A tyrosine juts from a helix of the flagellar secretion chaperone FliS, from a Clostridiales bacterium. It belongs to a largely helical site that mixes acidic, amide and hydrophobic side chains, and the binder designed against it is a nanobody.

Target sequence: MNAQYQRYQKQSVNALTSGEQLVLLFEQACVNISKSINFIEKNDIFGAHNSIIKTENIFYYLIDNLDLTYPISANLFSLYNFITDRLVQANIKKDAKILYEVQKLTCELRDTWKEAEYLSRNGASK

Starting nanobody: EVQLLESGGGLVQAGDSLRLSCAASGRTFRIKAMGWFRQAPGKEREFVAAILWSDGSTYYADSVKGRFTISRDNAKNTVYLQMNSLKPEDTAIYYCAAGTQSNSRYVPLPVAYYYWGQGTQVTVSS

The two are predicted to dock like this:
């Protein structure tokens, strides 16, 4: 898995988003999910909605900027679309359980891209 | 979440016309393209036609150019495939598909389409 992510980073000359920028986007998504959970616990419906929409918009950007010519991008495309569908359901239902599931997936993505970025910069002999 | 419902398939004679329709419902603001793929028995799913939401540009497989026309209802999230001069080799299951990425270079690729209908059978007898 990490080798495929590292290959994507090295080979995708037309990627709009660098590895550092990807990690920052996933970190911001994780923060927004945490805010949405807290707003739900406080019964702040507008706060929850706004934070969930911000998270969705991060994933819409990631979907729009995938280079679908790389094999790993098919899996990411499917996963990102799945996450946006779950976020919409979480927002409709104000369901913190769904948000916890999305948070786990999002933070795993952050950690995976962070490791790939580190290896790409420090890494293997070219 | 987007759901796609195809209709209009059936059994026709060579030379006949048939019109397929596909209605999208649910979270339709994410749709960037809609189109049709087909799969004959024992063959891979192949691109037929698509229309981009951004500018209404249409795309066709070479095998159907001049015979098939894709269109959309401006007021609805519905696309139509008008199939004229049908041939026995047009026999297939026709799938409606909706894509969440707008890059025209990916239009003929099935991987660019996250949402799929269940398919409608078109049979053309000689």
């Amino acid at each position: 898995m990490n080798a495929q992510y590292q290959r994507y980073q090295k080979q995708s000359v037309n990627a709009l988003t660098s590895g550092e920028q990807l990690v920052l986007l996933f970190e911001q998504a994780c923060v927004n999910i945490s805010k949405s959970i807290n707003f739900i616990e406080k019964n702040d419906i507008f706060g929850a909605h706004n934070s969930i929409i911000k998270t969705e918009n991060i994933f819409y950007y990631l979907i729009d900027n995938l280079d679908l010519t790389y094999p790993i991008s098919a899996n990411l495309f499917s996963l990102y679309n799945f996450i946006t569908d779950r976020l919409v359901q979480a927002n409709i239902k104000k369901d913190a359980k769904i948000l916890y599931e999305v948070q786990k997936l999002t933070c795993e993505l952050r950690d995976t891209w962070k490791e790939a970025e580190y290896l790409s910069r420090n890494g293997a002999s070219k | 979440e987007v759901q796609l419902l195809e209709s209009g398939g059936g059994l026709v004679q060579a030379g006949d016309s048939l019109r397929l329709s596909c209605a999208a419902s649910g979270r339709t603001f994410r749709i960037k393209a809609m189109g049709w793929f087909r799969q004959a028995p024992g063959k891979e799913r192949e691109f037929v036609a698509a229309i981009l939401w951004s500018d209404g540009s249409t795309y066709y497989a070479d095998s159907v150019k001049g015979r098939f026309t894709i269109s959309r209802d401006n007021a609805k999230n519905t696309v139509y495939l008008q199939m004229n001069s049908l041939k026995p080799e047009d026999t297939a299951i026709y799938y409606c598909a909706a894509g969440t990425q707008s890059n025209s270079r990916y239009v003929p690729l099935p991987v660019a389409y996250y949402y799929w209908g269940q398919g409608t059978q078109v049979t053309v007898s000689s």

All structures here are modelled, and every stated effect on binding comes from calculation rather than experiment. Residues are numbered sequentially along each chain, without an antibody numbering scheme. Each round mutates the best design so far, called the reference, and is compared with it. The nanobody meets the target through two loops, CDR1 and CDR3.

## Round 1: position 106

What happens with arginine in place of Tyr106 in the nanobody's CDR3? Predicted affinity falls sharply. The tyrosine hydrogen-bonds to the target's Asp67 and rests against both Asp67 and Leu68. Arginine might seem a natural partner for an aspartate, but the variant has no reliable modelled pose. A complementary charge is apparently not enough on this target loop.

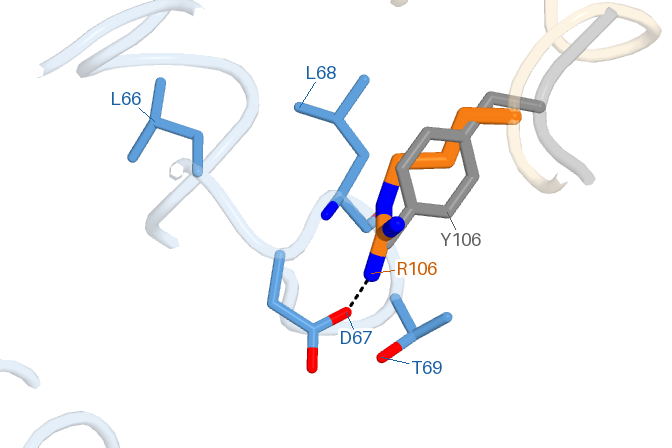
Arginine in place of Tyr106 beside target residues Leu66 to Thr69, with the old side chain gray, the new one orange and the target's residues blue. Dashes in these pictures mark polar contacts in a single prediction; the text counts only contacts that most of the models share.

## Round 2: positions 29 and 115

How does the nanobody fare with leucine in place of Phe29 and tryptophan in place of Tyr115? It underperforms in silico. Phe29, in CDR1, lies against the target's Tyr60, while Tyr115, in CDR3, hydrogen-bonds to the target's Asp85. The mutations remove an aromatic ring from the first contact and a hydroxyl from the second. The variant cannot be placed with confidence, and either change could be responsible.

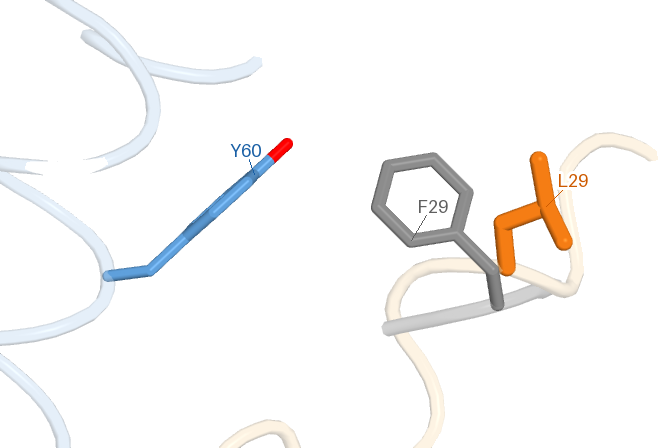
Leucine in place of Phe29, with the target's Tyr60.

## Round 3: positions 113 and 115

What follows from glutamate in place of Tyr113 and aspartate in place of Tyr115, both in CDR3? The pair is predicted to be severely damaging. Tyr113 only grazes the target's Phe77, but Tyr115 bonds to Asp85, which would be expected to repel an aspartate. That explanation is tentative, since the pose is uncertain and two residues change together.

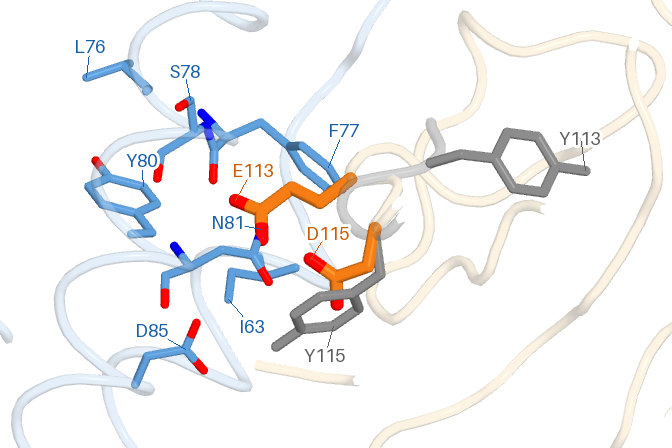
Glutamate in place of Tyr113 and aspartate in place of Tyr115, laid onto the reference's pose near target residues including Phe77, Asn81 and Asp85.

## Round 4: positions 106 and 111

What is the effect of leucine in place of Tyr106 and threonine in place of Val111? The variant scores far below the reference, with no dependable pose. Leucine cannot make the tyrosine's hydrogen bond to the target's Asp67, and threonine puts a hydroxyl where the valine makes a nonpolar contact with the target's Ala74. This round cannot divide the cost between them.

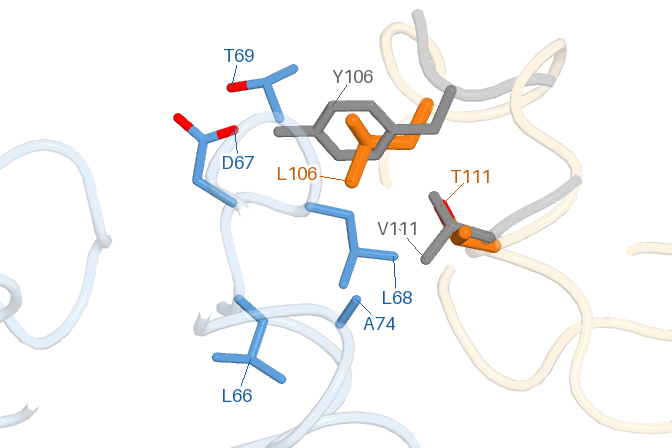
Leucine in place of Tyr106 and threonine in place of Val111, with target residues Leu66 to Thr69 and Ala74.

## Round 5: position 30

What does tryptophan in place of Arg30 do in CDR1? Predicted affinity decreases. The arginine lies along the target's Tyr60, and although tryptophan could in principle stack there, no convincing complex emerges. A flexible, positive side chain may suit this acidic neighborhood better than a rigid double ring.

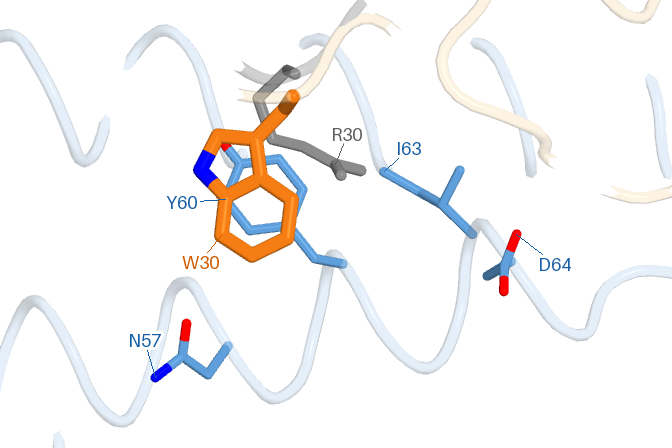
Tryptophan in place of Arg30, with the target's Asn57, Tyr60, Ile63 and Asp64.

## Round 6: position 115

How does glutamine in place of Tyr115 compare? It underperforms by a wide margin in silico, and its pose is unresolved. Glutamine can donate hydrogen bonds, but it is shorter and more flexible than tyrosine. This single mutation suggests that the ring matters, perhaps by holding the hydroxyl within reach of the target's Asp85.

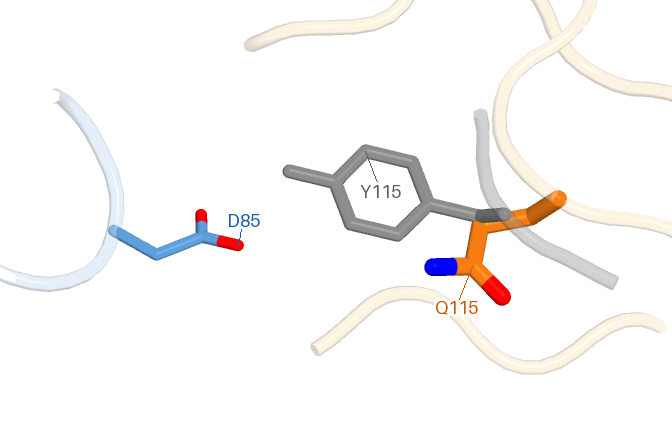
Glutamine in place of Tyr115, with the target's Asp85.

## Round 7: position 106

What happens with phenylalanine in place of Tyr106? The mutation is predicted to be tolerated, scoring about level with the reference, which stays unchanged. The ring still rests on the target's Asp67 and Leu68, while the hydrogen bond to Asp67 disappears with the hydroxyl. That bond therefore seems to contribute little.

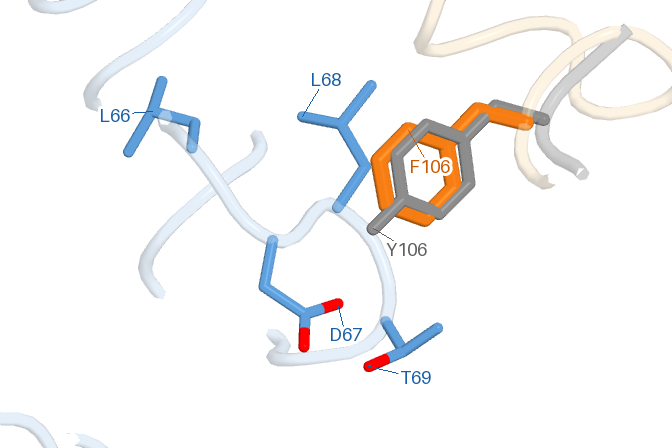
Phenylalanine in place of Tyr106, with target residues Leu66 to Thr69.

## Round 8: positions 106 and 110

And with phenylalanine in place of Tyr106 plus threonine in place of Pro110? Predicted affinity is again essentially unchanged, so neither mutation is kept. The phenylalanine touches the target's Asp67, Leu68 and now Thr69, and the nanobody's Tyr114 gains a hydrogen bond to the backbone of the target's Phe82. Neither residue at CDR3 position 110 makes a lasting contact, and the proline appears dispensable in this setting.

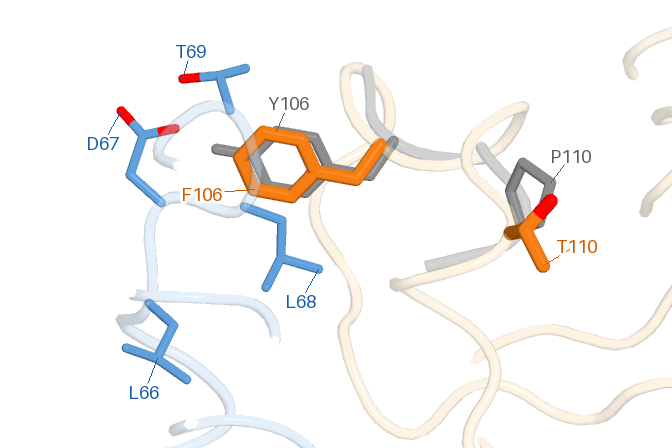
Phenylalanine in place of Tyr106 and threonine in place of Pro110, with target residues Leu66 to Thr69.

## Round 9: position 27

What comes of isoleucine in place of Arg27 in CDR1? Predicted affinity rises, and this variant becomes the reference. The arginine hydrogen-bonds to the target's Tyr60, forms a salt bridge with Asp85 and leans on Val88; isoleucine keeps only the Val88 contact. In CDR3, Tyr114 gains a hydrogen bond to the target's Phe82 backbone, while Gln101 loses one to its Leu66 backbone.

A compact hydrophobic side chain plausibly suits a valine neighbor, and the arginine's polar bonds may barely repay the cost of shedding water.

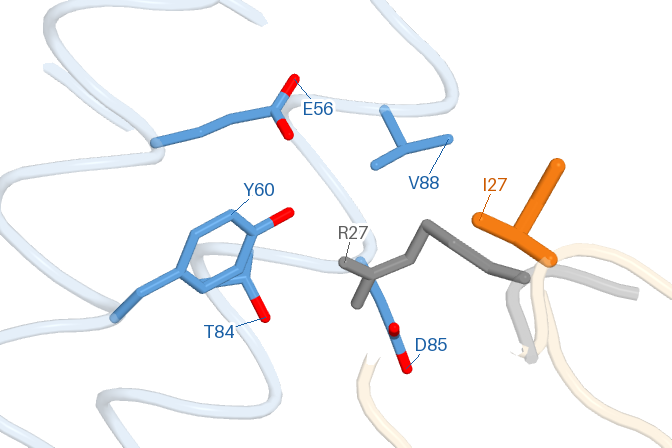
Isoleucine in place of Arg27, with target residues including Tyr60, Asp85 and Val88.

## Round 10: position 114

What is the result of leucine in place of Tyr114 in CDR3? Predicted affinity drops steeply, and no trustworthy pose remains. The tyrosine lies across the target's Ser78 and Asn81 and bonds to the backbone of Phe82. Leucine has neither a flat ring nor a polar tip, so it probably cannot fill both roles.

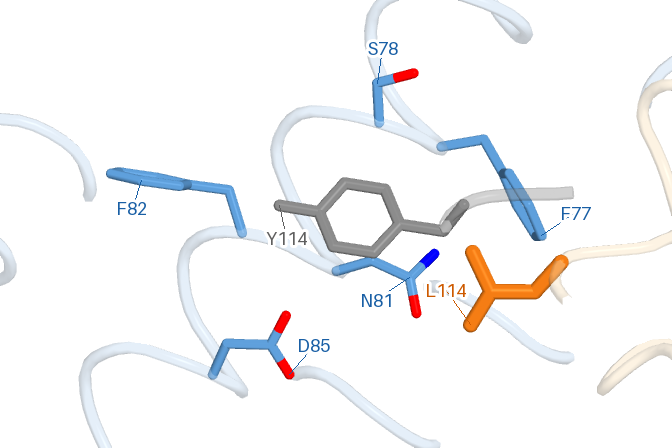
Leucine in place of Tyr114, with target residues including Ser78, Asn81 and Phe82.

## Round 11: position 106

How does threonine in place of Tyr106 fare? It outperforms the reference in silico and is carried forward alongside Ile27. Threonine gives up the contacts with the target's Asp67 but still touches Leu68. The nanobody's Gln101 regains its hydrogen bond to the Leu66 backbone and loses contact with the target's Phe77. A ring is evidently optional here, and a short side chain may let CDR3 settle differently against the target loop.

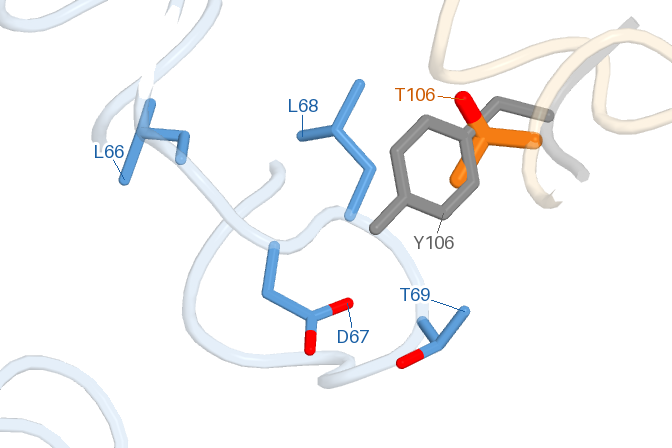
Threonine in place of Tyr106, with target residues Leu66 to Thr69.

## Round 12: position 105

What about phenylalanine in place of Arg105 in CDR3? This mutation is predicted to be highly damaging. In the reference, the arginine forms a salt bridge with the target's Asp67 and a hydrogen bond with Thr69. Phenylalanine can make neither, which likely explains why the variant finds no well-defined pose.

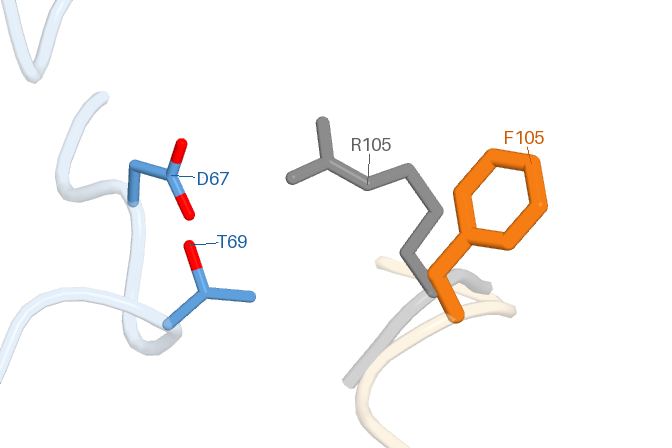
Phenylalanine in place of Arg105, with the target's Asp67 and Thr69.

## Round 13: position 113

What changes with phenylalanine in place of Tyr113? The variant scores far below the reference and lacks a credible pose. Only a hydroxyl is removed, from a residue that hardly reaches the target's Phe77, so the contacts do not explain the loss. The tyrosine might help hold CDR3 in shape.

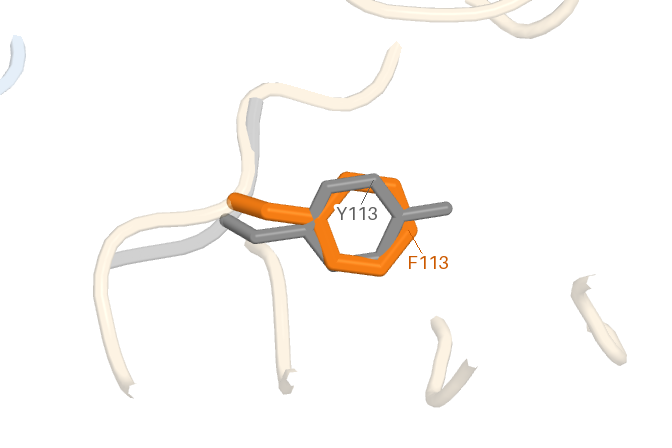
Phenylalanine in place of Tyr113, laid onto the reference's pose, with no target residue close enough to be drawn.

## Round 14: positions 31 and 108

What is the effect of leucine in place of Ile31 in CDR1 and arginine in place of Pro108 in CDR3? The pair is predicted to be advantageous, and both mutations enter the reference. Neither position touches the target steadily, before or after. However, the nanobody's Arg30 leaves its current partners, the target's Asn81, Thr84 and Asp85, for a salt bridge with Asp64, and Gln101 again meets the target's Phe77. The benefit seems indirect, perhaps through loop shape, and cannot be assigned to either mutation alone.

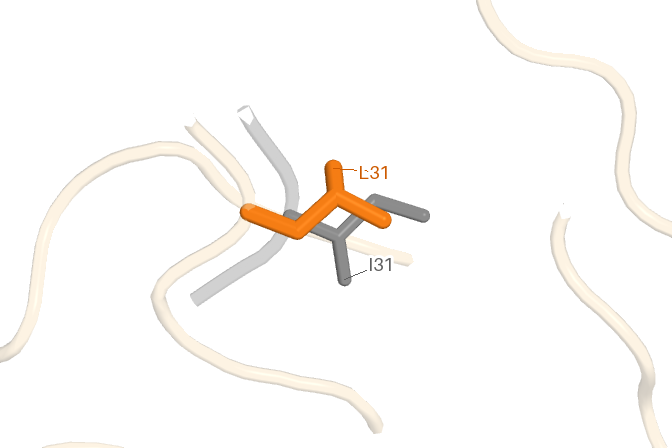
Leucine in place of Ile31, with no target residue close enough to be drawn.

## Round 15: position 106

What happens with leucine in place of Thr106? Predicted affinity decreases greatly. The threonine touches the target's Leu68, yet offering that residue a more hydrophobic partner leaves no reliable pose. Leucine also features in the poor result of round 4. Since both threonine and the larger aromatic rings are accommodated, shape probably matters more here than size or hydrophobicity alone.

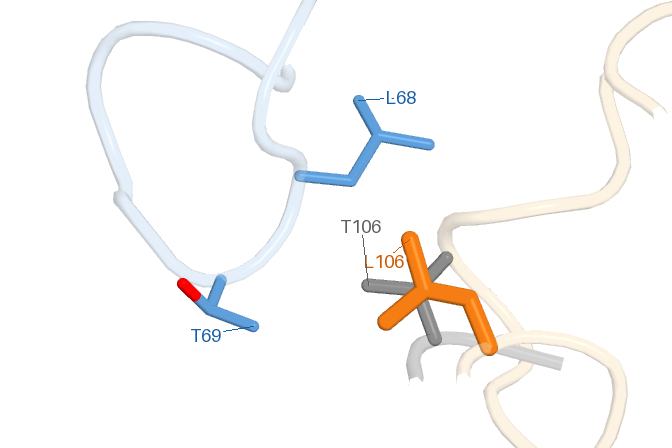
Leucine in place of Thr106, with the target's Leu68 and Thr69.

## Round 16: positions 112 and 114

How does the nanobody respond to leucine in place of Ala112 and leucine in place of Tyr114? It underperforms badly in silico, with an uncertain pose. Ala112, in CDR3, just brushes the target's Leu68 and Phe77, while Tyr114 engages Ser78, Asn81 and Phe82. Leucine at 114 is very costly by itself in round 10, so little can be concluded about position 112.

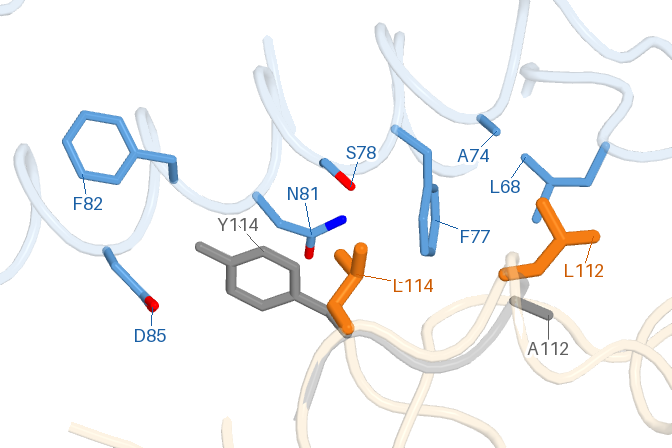
Leucine in place of both Ala112 and Tyr114, laid onto the reference's pose near target residues including Leu68, Phe77, Ser78, Asn81 and Phe82.

## Round 17: positions 30 and 114

What follows from lysine in place of Arg30 and tryptophan in place of Tyr114? The variant scores well below the reference, a large loss. Lysine stays against the target's Tyr60 but trades the Asp64 salt bridge for one with Asp85 and a hydrogen bond to Thr84. Tryptophan covers the target's Ser78, Asn81 and Phe82 and bonds to Asp85 instead of the Phe82 backbone. The nanobody's Gln101 also loses contact with Phe77. The new interactions apparently fail to replace the old ones, though neither mutation can be singled out.

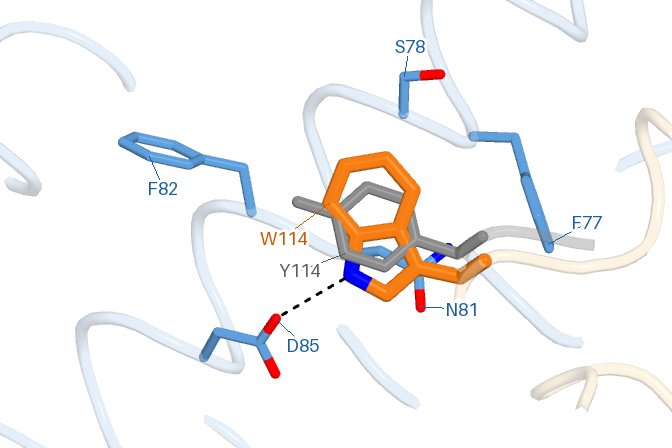
Tryptophan in place of Tyr114, with target residues including Ser78, Asn81, Phe82 and Asp85.

## Round 18: position 114

What does threonine in place of Tyr114 do? Predicted affinity falls a long way. Threonine still touches the target's Asn81 but loses Ser78 and the bond to the Phe82 backbone. Its hydroxyl presumably sits too close to the nanobody's main chain to reach as far as tyrosine's.

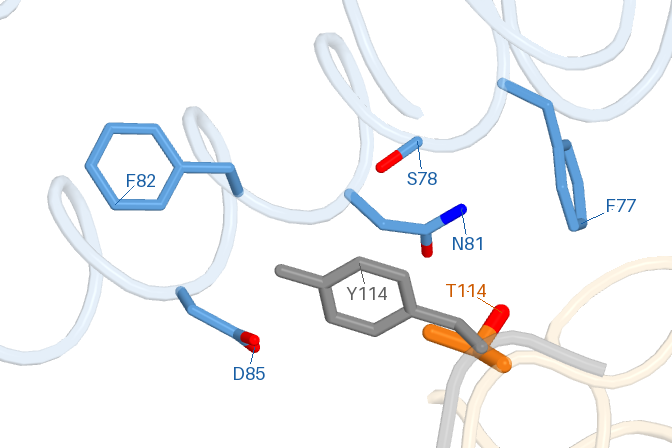
Threonine in place of Tyr114, with target residues including Ser78, Asn81 and Phe82.

## What the target asks for

The best design overall is the reference from round 14, carrying Ile27, Leu31, Thr106 and Arg108. It scores far above the starting nanobody, although its predicted interface is only moderately confident.

Final nanobody: EVQLLESGGGLVQAGDSLRLSCAASGITFRLKAMGWFRQAPGKEREFVAAILWSDGSTYYADSVKGRFTISRDNAKNTVYLQMNSLKPEDTAIYYCAAGTQSNSRTVRLPVAYYYWGQGTQVTVSS

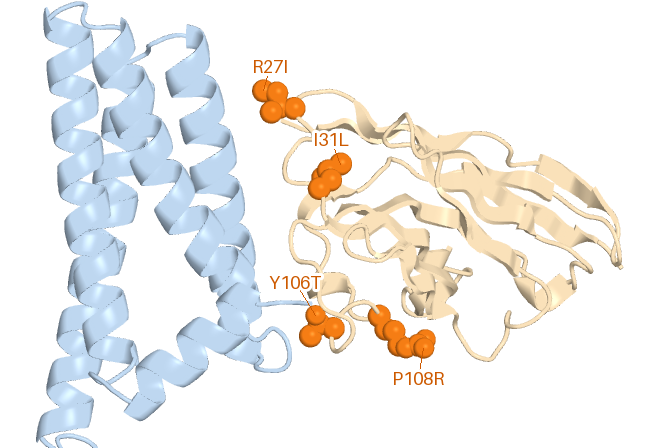
The whole final complex, with the target pale blue, the nanobody pale orange and the side chains that differ from the start shown as orange spheres.

In CDR1, the predictions favor a compact hydrophobic residue at 27 against the target's Val88, and an arginine at 30 that lies on Tyr60 and pairs with Asp64. Phe29 also covers Tyr60. Leu31 and CDR3's Arg108 are favored as a pair, without steady target contacts.

In CDR3, they favor arginine at 105 for the target's Asp67, threonine at 106 beside Leu68, and tyrosines at 114 and 115, the first spanning Ser78, Asn81 and Phe82 and the second bonding to Asp85. Thr100 bonds to the target's Asn81, Gln101 to the backbone of Ile63 and Leu66, and Val111 rests on Ala74, though none of these three is tested alone.

The predictions argue against leucine or arginine at 106, tryptophan at 30, phenylalanine at 105, and replacing any of the tyrosines from 113 to 115, even the one that scarcely meets the target. Overall, they favor side chains of the appropriate shape and reach over simply adding polar bonds or hydrophobic bulk.